Nanobody variants against the mitomycin resistance protein

The target, bacterial mitomycin resistance protein: MATETRQLGDLISVGPAMLRDFEMLGIRSVVQLAEQDPRRMFERLGRKRGQRQDPCVLDTFCAAVAQARNPRLPPEQCQWWYWSRKRKSAK

The starting nanobody, numbered sequentially rather than by an antibody scheme: QVQLVESGGGLVQAGDSLRLACAASGITIRNYGVGWFRQAPGKEREYIARISGGSDSTYYADSVKGRYTISRDNAKNTAYLQMNSLKPEDTANYYCAAGAYPFDSGSEHTVDYWGQGTQVTVSS

A model of the two together, with the target as the first chain:
Amino acid sequence: MATETRQLGDLISVGPAMLRDFEMLGIRSVVQLAEQDPRRMFERLGRKRGQRQDPCVLDTFCAAVAQARNPRLPPEQCQWWYWSRKRKSAK
Amino acid sequence: QVQLVESGGGLVQAGDSLRLACAASGITIRNYGVGWFRQAPGKEREYIARISGGSDSTYYADSVKGRYTISRDNAKNTAYLQMNSLKPEDTANYYCAAGAYPFDSGSEHTVDYWGQGTQVTVSS
Repeated sequence: MATETRQLGDLISVGPAMLRDFEMLGIRSVVQLAEQDPRRMFERLGRKRGQRQDPCVLDTFCAAVAQARNPRLPPEQCQWWYWSRKRKSAK
Repeated sequence: QVQLVESGGGLVQAGDSLRLACAASGITIRNYGVGWFRQAPGKEREYIARISGGSDSTYYADSVKGRYTISRDNAKNTAYLQMNSLKPEDTANYYCAAGAYPFDSGSEHTVDYWGQGTQVTVSS
């Protein structure tokens, strides 16, 4: 297995608020994040907070998981609005 | 280290205008959602405006809609809140907020960074 040297906070568009949400979800490393399903993360966060989260939170999780899976992810795909457009156009 | 610094507050009369600025350092503001909150003494903090990262879509609370305009100058790494037709009930401490999460619902838990606040006082 390749050695992962990035911390969660090194990921683009991952700030202190998302790090707190990752902690709430039990996600503590880039390796763990790479194993996640963004939709399941979104649903679990909603359950832990007692309310459905804004759909753009899902888009942000997509960007984070994609980066965790690919350290060379194109910069456009590291931004939540890339995933927002993708989600909206899939309808 | 990330810092948001508000400026432009002050004492004005009803009907006047003010422009608040939120200068950012340590982040590239274009990639962030920027929101404005206000808090009058003894009241809950109110989410009043937001400009989203990437798309520049905006939101305004009903209490300020049509009177306030949020904008962003990426070259200066600064967000602005233009406040027109000010009323005594607009008197509050105004806080800039930024986050990598979108500010669609105005939930404070999505805020990464807060400014220190700037006071706006509107006399009748």

Every verdict on binding rests on predicted structures, so structures and outcomes alike are computed rather than measured.

Q: Does A to F at position 100 of the nanobody cost any binding?

A: Yes, binding is predicted to weaken. In the binder's CDR3 loop, A100 rests against target S13. Phenylalanine keeps that contact and reaches target V14 too, so the contacts don't explain the loss. The starting design remains the running best.

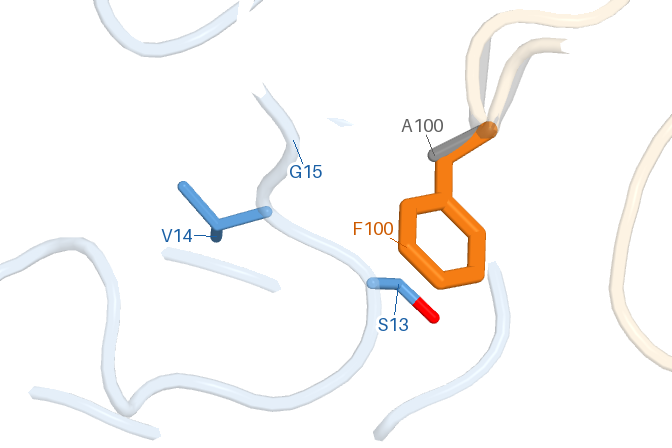
A to F at position 100 beside target S13, V14 and G15, with the old side chain gray, the new one orange and target residues blue. Here and below, any dashes link polar atoms that lie close in one sampled model; the text follows the consensus of the predictions, so the two can differ.

Q: Would D to L at position 112 make binding worse or better?

A: Far worse, by prediction. Binder D112, in CDR3, lies against target G15 and P16 and hydrogen bonds to the backbone of A17, near the start of a helix. Carboxylates suit the exposed backbone NH groups at such sites. Leucine cannot make that bond, which may be why the variant has no reliable placement on the target.

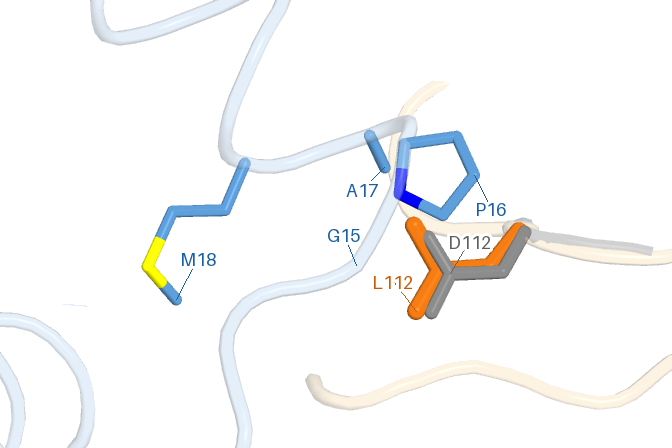
D to L at position 112, overlaid on the earlier pose, with target G15 to M18.

Q: Are N to L at position 31, G to D at position 53 and D to Y at position 112 together a gain, a loss or a wash?

A: A large predicted loss. Binder N31 in CDR1 grazes target Q79 and W81, and binder G53 in CDR2 grazes W80 and W81. After the edits, no dependable pose emerges. Losing D112's bond is a plausible cause, but this variant cannot separate the edits.

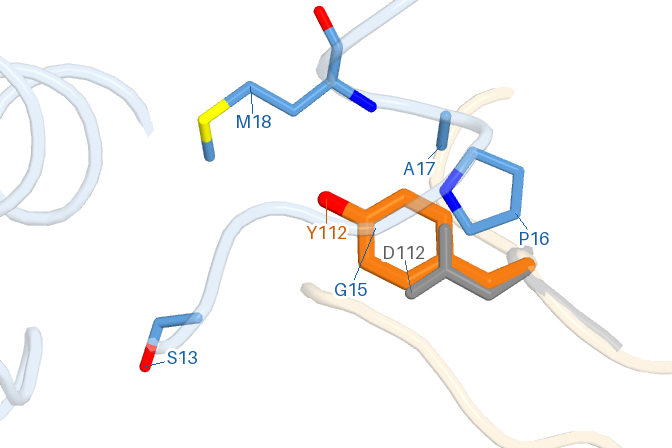
D to Y at position 112, overlaid on the earlier pose, with target S13 and G15 to M18.

Q: Should I worry about H to Y at position 109?

A: Yes, binding is predicted to worsen. Binder H109, in CDR3, leans on target R49, hydrogen bonds to Q53 and bonds through its backbone to R20. Tyrosine keeps the R20 bond and both touches and bonds to target D21 and R49. However, the Q53 bond disappears, as does binder V111's backbone bond to R20. The larger ring may nudge the loop out of place.

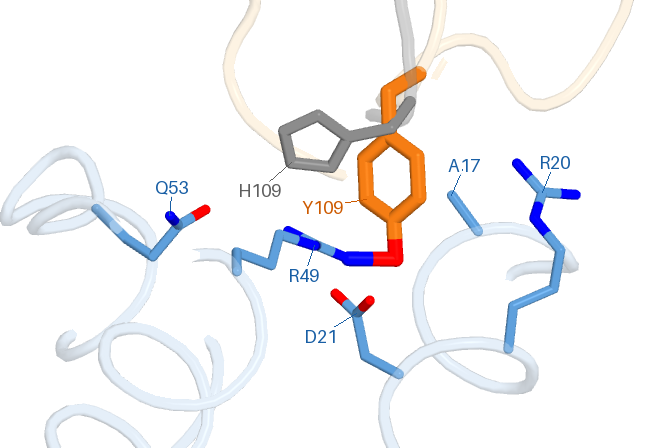
H to Y at position 109, with target R20, D21, R49 and Q53.

Q: Does D to S at position 104 cost any binding?

A: No, predicted binding holds about level. Binder D104, in CDR3, presses against target D54, putting two negative charges close together. Serine replaces that contact with a hydrogen bond to D54. The friendlier chemistry brings no clear gain, suggesting that the repulsion matters little, and the edit is not kept.

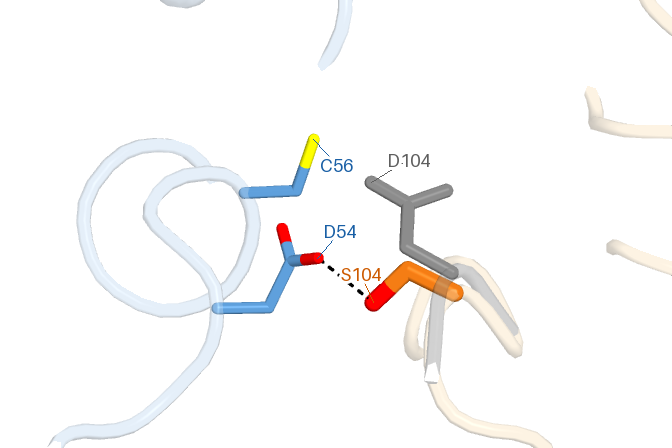
D to S at position 104, with target D54 and C56.

Q: Would D to Y at position 112, by itself, make binding worse or better?

A: Far worse in the prediction. The pose becomes uncertain even with binder positions 31 and 53 untouched. A bulky phenol apparently cannot replace the compact carboxylate that nestles against target G15 and P16 and bonds to A17.

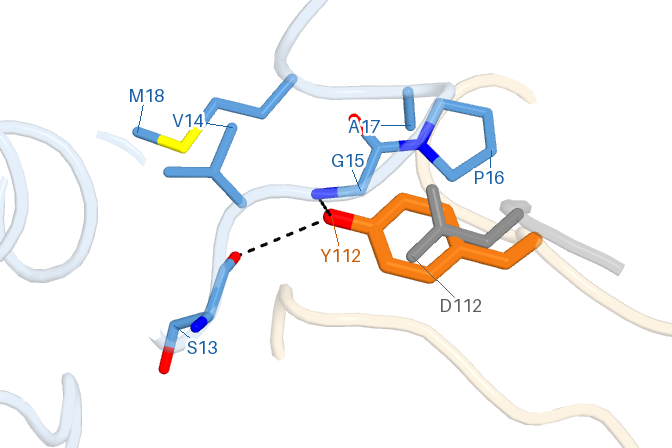
D to Y at position 112, with target S13 to M18.

Q: Gain, loss or wash for A to M at position 100, P to I at position 102 and D to F at position 112?

A: A large computed loss, with no trustworthy pose. The edits enlarge the binder residue beside target S13, remove the rigid CDR3 proline that sits against target C56 and W80, and take away the bond to A17. Earlier variants make position 112 the leading suspect, though the others may contribute.

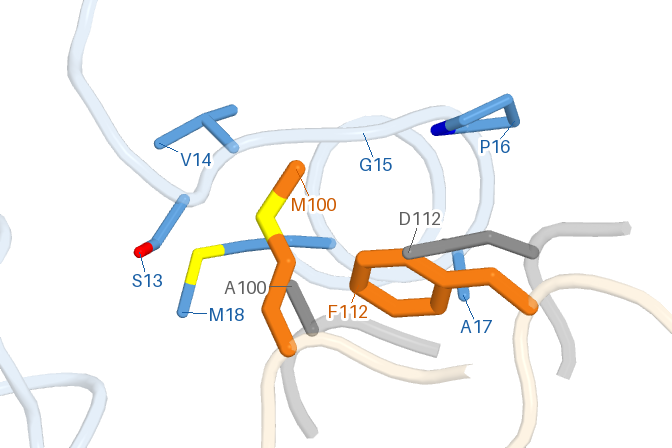
D to F at position 112 and A to M at position 100, with target S13 to M18.

Q: Should I worry about G to V at position 99, Y to G at position 101 and F to W at position 103?

A: Yes, binding is expected to fall sharply. Within the binder's CDR3, G99 and F103 have no consistent target contact, but Y101 fits against target A17, M18, D21, V57 and T60 and hydrogen bonds to D21. Glycine removes that whole side chain, a likely but unproven reason the variant finds no settled pose.

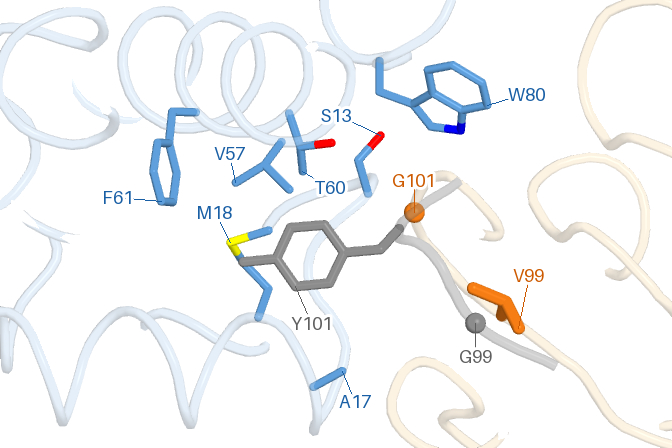
Y to G at position 101 and G to V at position 99, with target residues including A17, M18, V57 and T60.

Q: Does Y to L at position 101 cost any binding?

A: Yes, a great deal of predicted binding is lost. Of the tyrosine's contacts, leucine keeps only target T60, and the bond to D21 is gone. Being hydrophobic is apparently not enough, and the site may need tyrosine's reach, its polar tip or both.

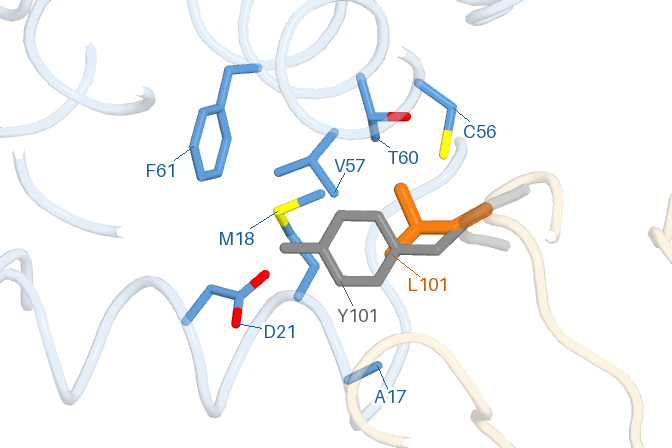
Y to L at position 101, with target residues including M18, D21, V57 and T60.

Q: Would G to S at position 53, Y to R at position 101 and Y to R at position 113 make binding worse or better?

A: Far worse, as modelled, and the placement is unreliable. The binder loses Y101 and also Y113, the CDR3 ring lying against target P16, while its glycine near target W80 and W81 gains a side chain. Arginine at 101 could in principle pair with target D21, but its charge may sit poorly beside M18 and V57. No edit can be singled out.

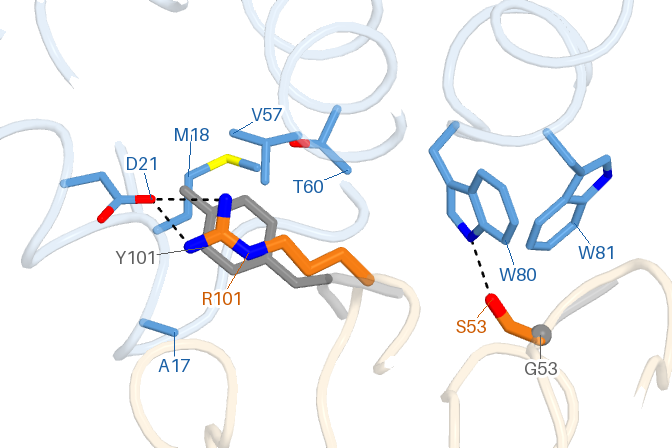
Y to R at position 101 and G to S at position 53, with target residues including D21, V57, W80 and W81.

Q: Gain, loss or wash for S to G at position 52, D to L at position 112 and Y to P at position 113?

A: A large predicted loss, without a credible pose. Binder S52, in CDR2, only brushes target W80, whereas D112 and Y113 both meet target P16. Leucine at 112 is already very damaging alone, so little can be learned about the other edits.

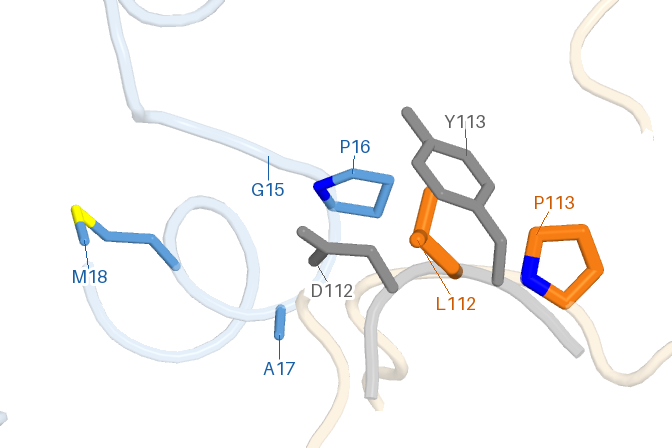
D to L at position 112 and Y to P at position 113, overlaid on the earlier pose, with target G15 to M18.

Q: Should I worry about T to M at position 110?

A: No, it is predicted to enhance binding. Binder T110, in CDR3, just grazes target A17. Methionine keeps that light touch and extends to target Q53 and V57. Its long, flexible, nonpolar side chain may fill spare room, though such faint contacts are only a partial explanation. This variant becomes the running best, and M110 is carried forward.

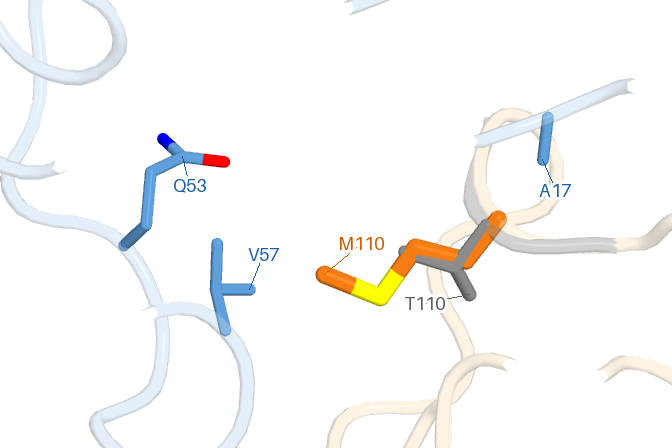
T to M at position 110, with target A17, Q53 and V57.

Q: Do N to F at position 31, G to L at position 53 and P to L at position 102 cost any binding?

A: Yes, predicted binding falls far below the running best, and the pose is unresolved. Binder N31 and G53 lightly touch the target's Q79 to W81 stretch, and P102 sits against C56 and W80. Larger side chains may crowd this surface, or losing proline may loosen CDR3.

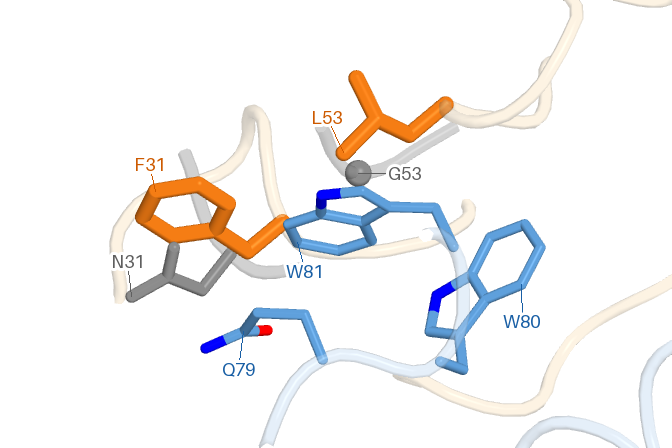
G to L at position 53 and N to F at position 31, with target Q79, W80 and W81.

Q: Would Y to T at position 101, S to G at position 105 and Y to F at position 113 make binding worse or better?

A: Far worse, by prediction. Threonine at 101 reaches only target M18 and T60, losing the D21 bond. Binder H109 also loses a hydrogen bond it makes to target R49 in the running best. Glycine at CDR3 position 105 turns a faint contact with target D54 into a backbone bond, and F113 still meets P16. Position 101 therefore seems the likeliest cause.

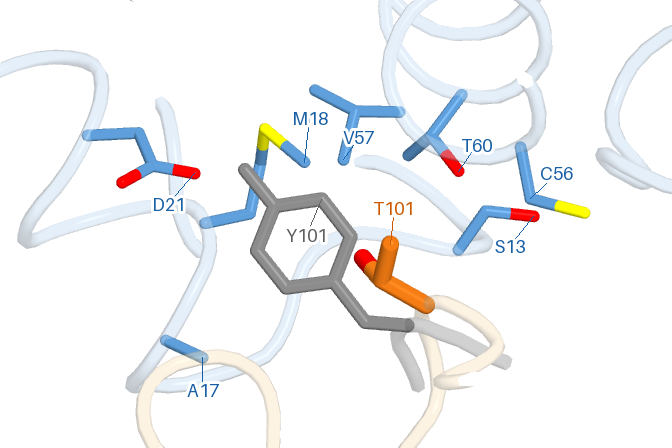
Y to T at position 101, with target residues including M18, D21, V57 and T60.

Q: Gain, loss or wash for Y to F at position 101?

A: A large computed loss. Only a hydroxyl is removed, yet the ring leaves its site among target A17, M18, D21, V57 and T60 and merely skims W80. Together with the leucine variant, this suggests that the hydrogen bond to D21 holds the ring in place.

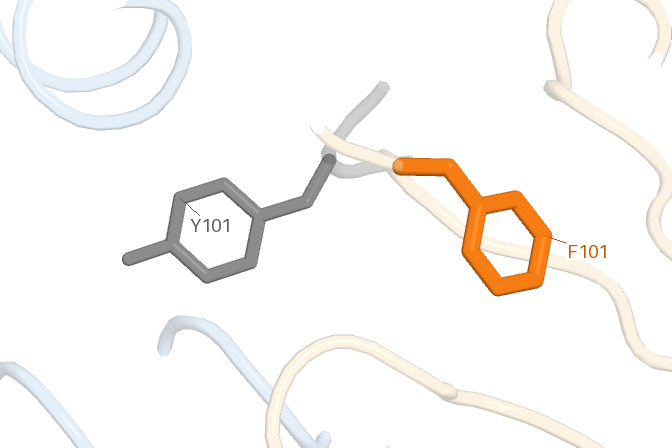
Y to F at position 101, with the old binder overlaid on the new pose and no target residue close enough to draw.

Q: Should I worry about S to R at position 52, D to E at position 104 and S to D at position 105?

A: No, predicted binding improves. Binder R52 lies against target W80, which serine only brushed, and arginine's flat, charged tip generally suits aromatic rings. Binder E104 rests on target D54 and C56, where D104 in the running best was merely near D54. Binder D105, like the serine before it, grazes D54. Closer packing may outweigh the like charges of R52 near target K88 and E104 near D54, but no edit can claim the credit alone. All three join the running best.

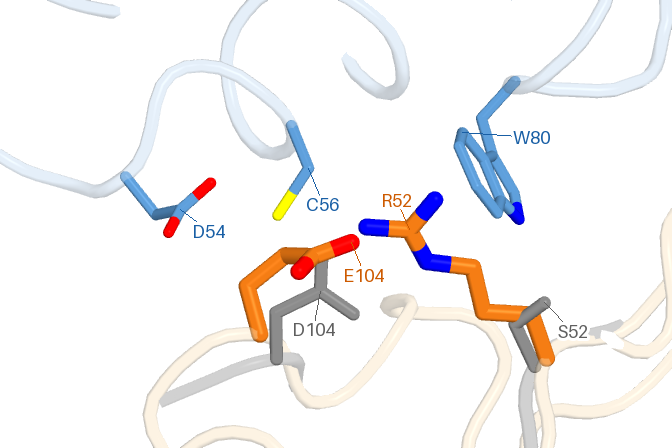
D to E at position 104 and S to R at position 52, with target D54, C56 and W80.

Q: Does D to S at position 112 cost any binding?

A: Yes, the predicted loss is large, and no firm pose remains. Serine is small and polar, so bulk cannot be the whole problem with leucine and tyrosine here. The target backbone at A17 seems to need aspartate's charge or geometry.

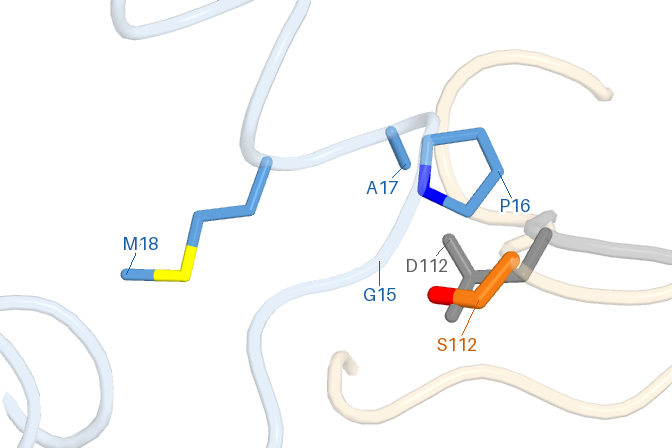
D to S at position 112, with target G15 to M18.

Q: Would R to Y at position 52, G to W at position 54 and D to G at position 112 make binding worse or better?

A: Far worse in the prediction, with no convincing placement. The binder gives up its arginine against target W80, and a large ring replaces the CDR2 glycine that grazes target W81. Losing D112's bond to A17 could be enough by itself, so the CDR2 edits cannot be judged separately.

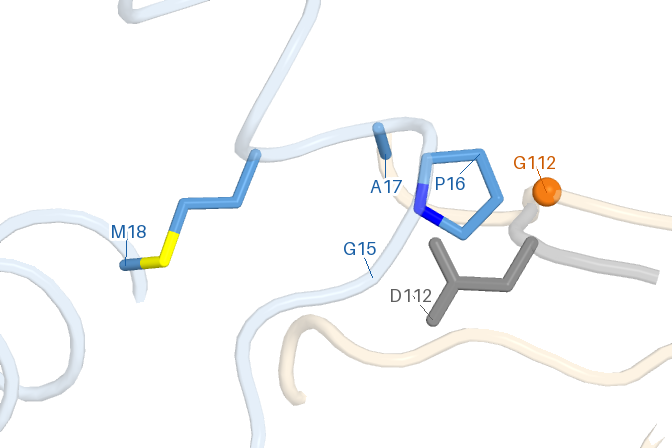
D to G at position 112, with target G15 to M18.

The best design overall combines S to R at position 52, D to E at position 104, S to D at position 105 and T to M at position 110. It is predicted to bind better than the starting nanobody, with a confidently modelled interface.

Its sequence: QVQLVESGGGLVQAGDSLRLACAASGITIRNYGVGWFRQAPGKEREYIARIRGGSDSTYYADSVKGRYTISRDNAKNTAYLQMNSLKPEDTANYYCAAGAYPFEDGSEHMVDYWGQGTQVTVSS

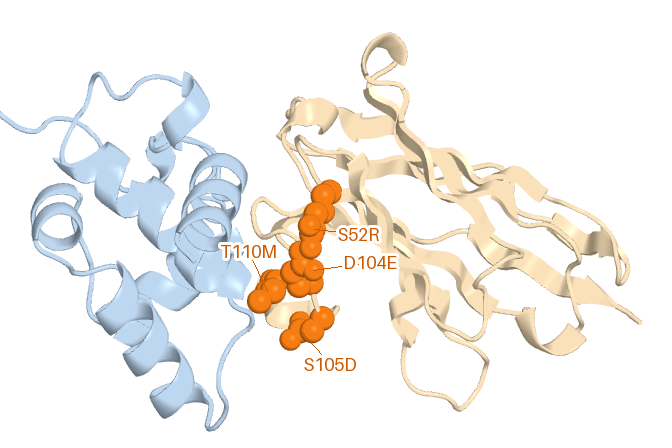
The final complex, with the target pale blue, the binder pale orange and side chains that differ from the start as orange spheres.

The predictions favor two CDR3 anchors. One is tyrosine at binder position 101, with its ring among target A17, M18, V57 and T60 and its hydroxyl available to D21. The other is aspartate at 112, against the target backbone from G15 to A17. Every variant replacing either fares far worse.

Around them, the predictions favor alanine over phenylalanine at 100, and histidine over tyrosine at 109, preserving the backbone bonds from binder H109 and V111 to target R20. Binder P102 against target C56 and W80, and Y113 against P16, are sensible to keep, though neither is tested alone.

Predicted gains come at the edges, from methionine at 110 and from R52, E104 and D105 as a set. What to avoid is trading an anchor's hydrogen bond for hydrophobic bulk, or assuming that a smaller polar side chain can stand in for it.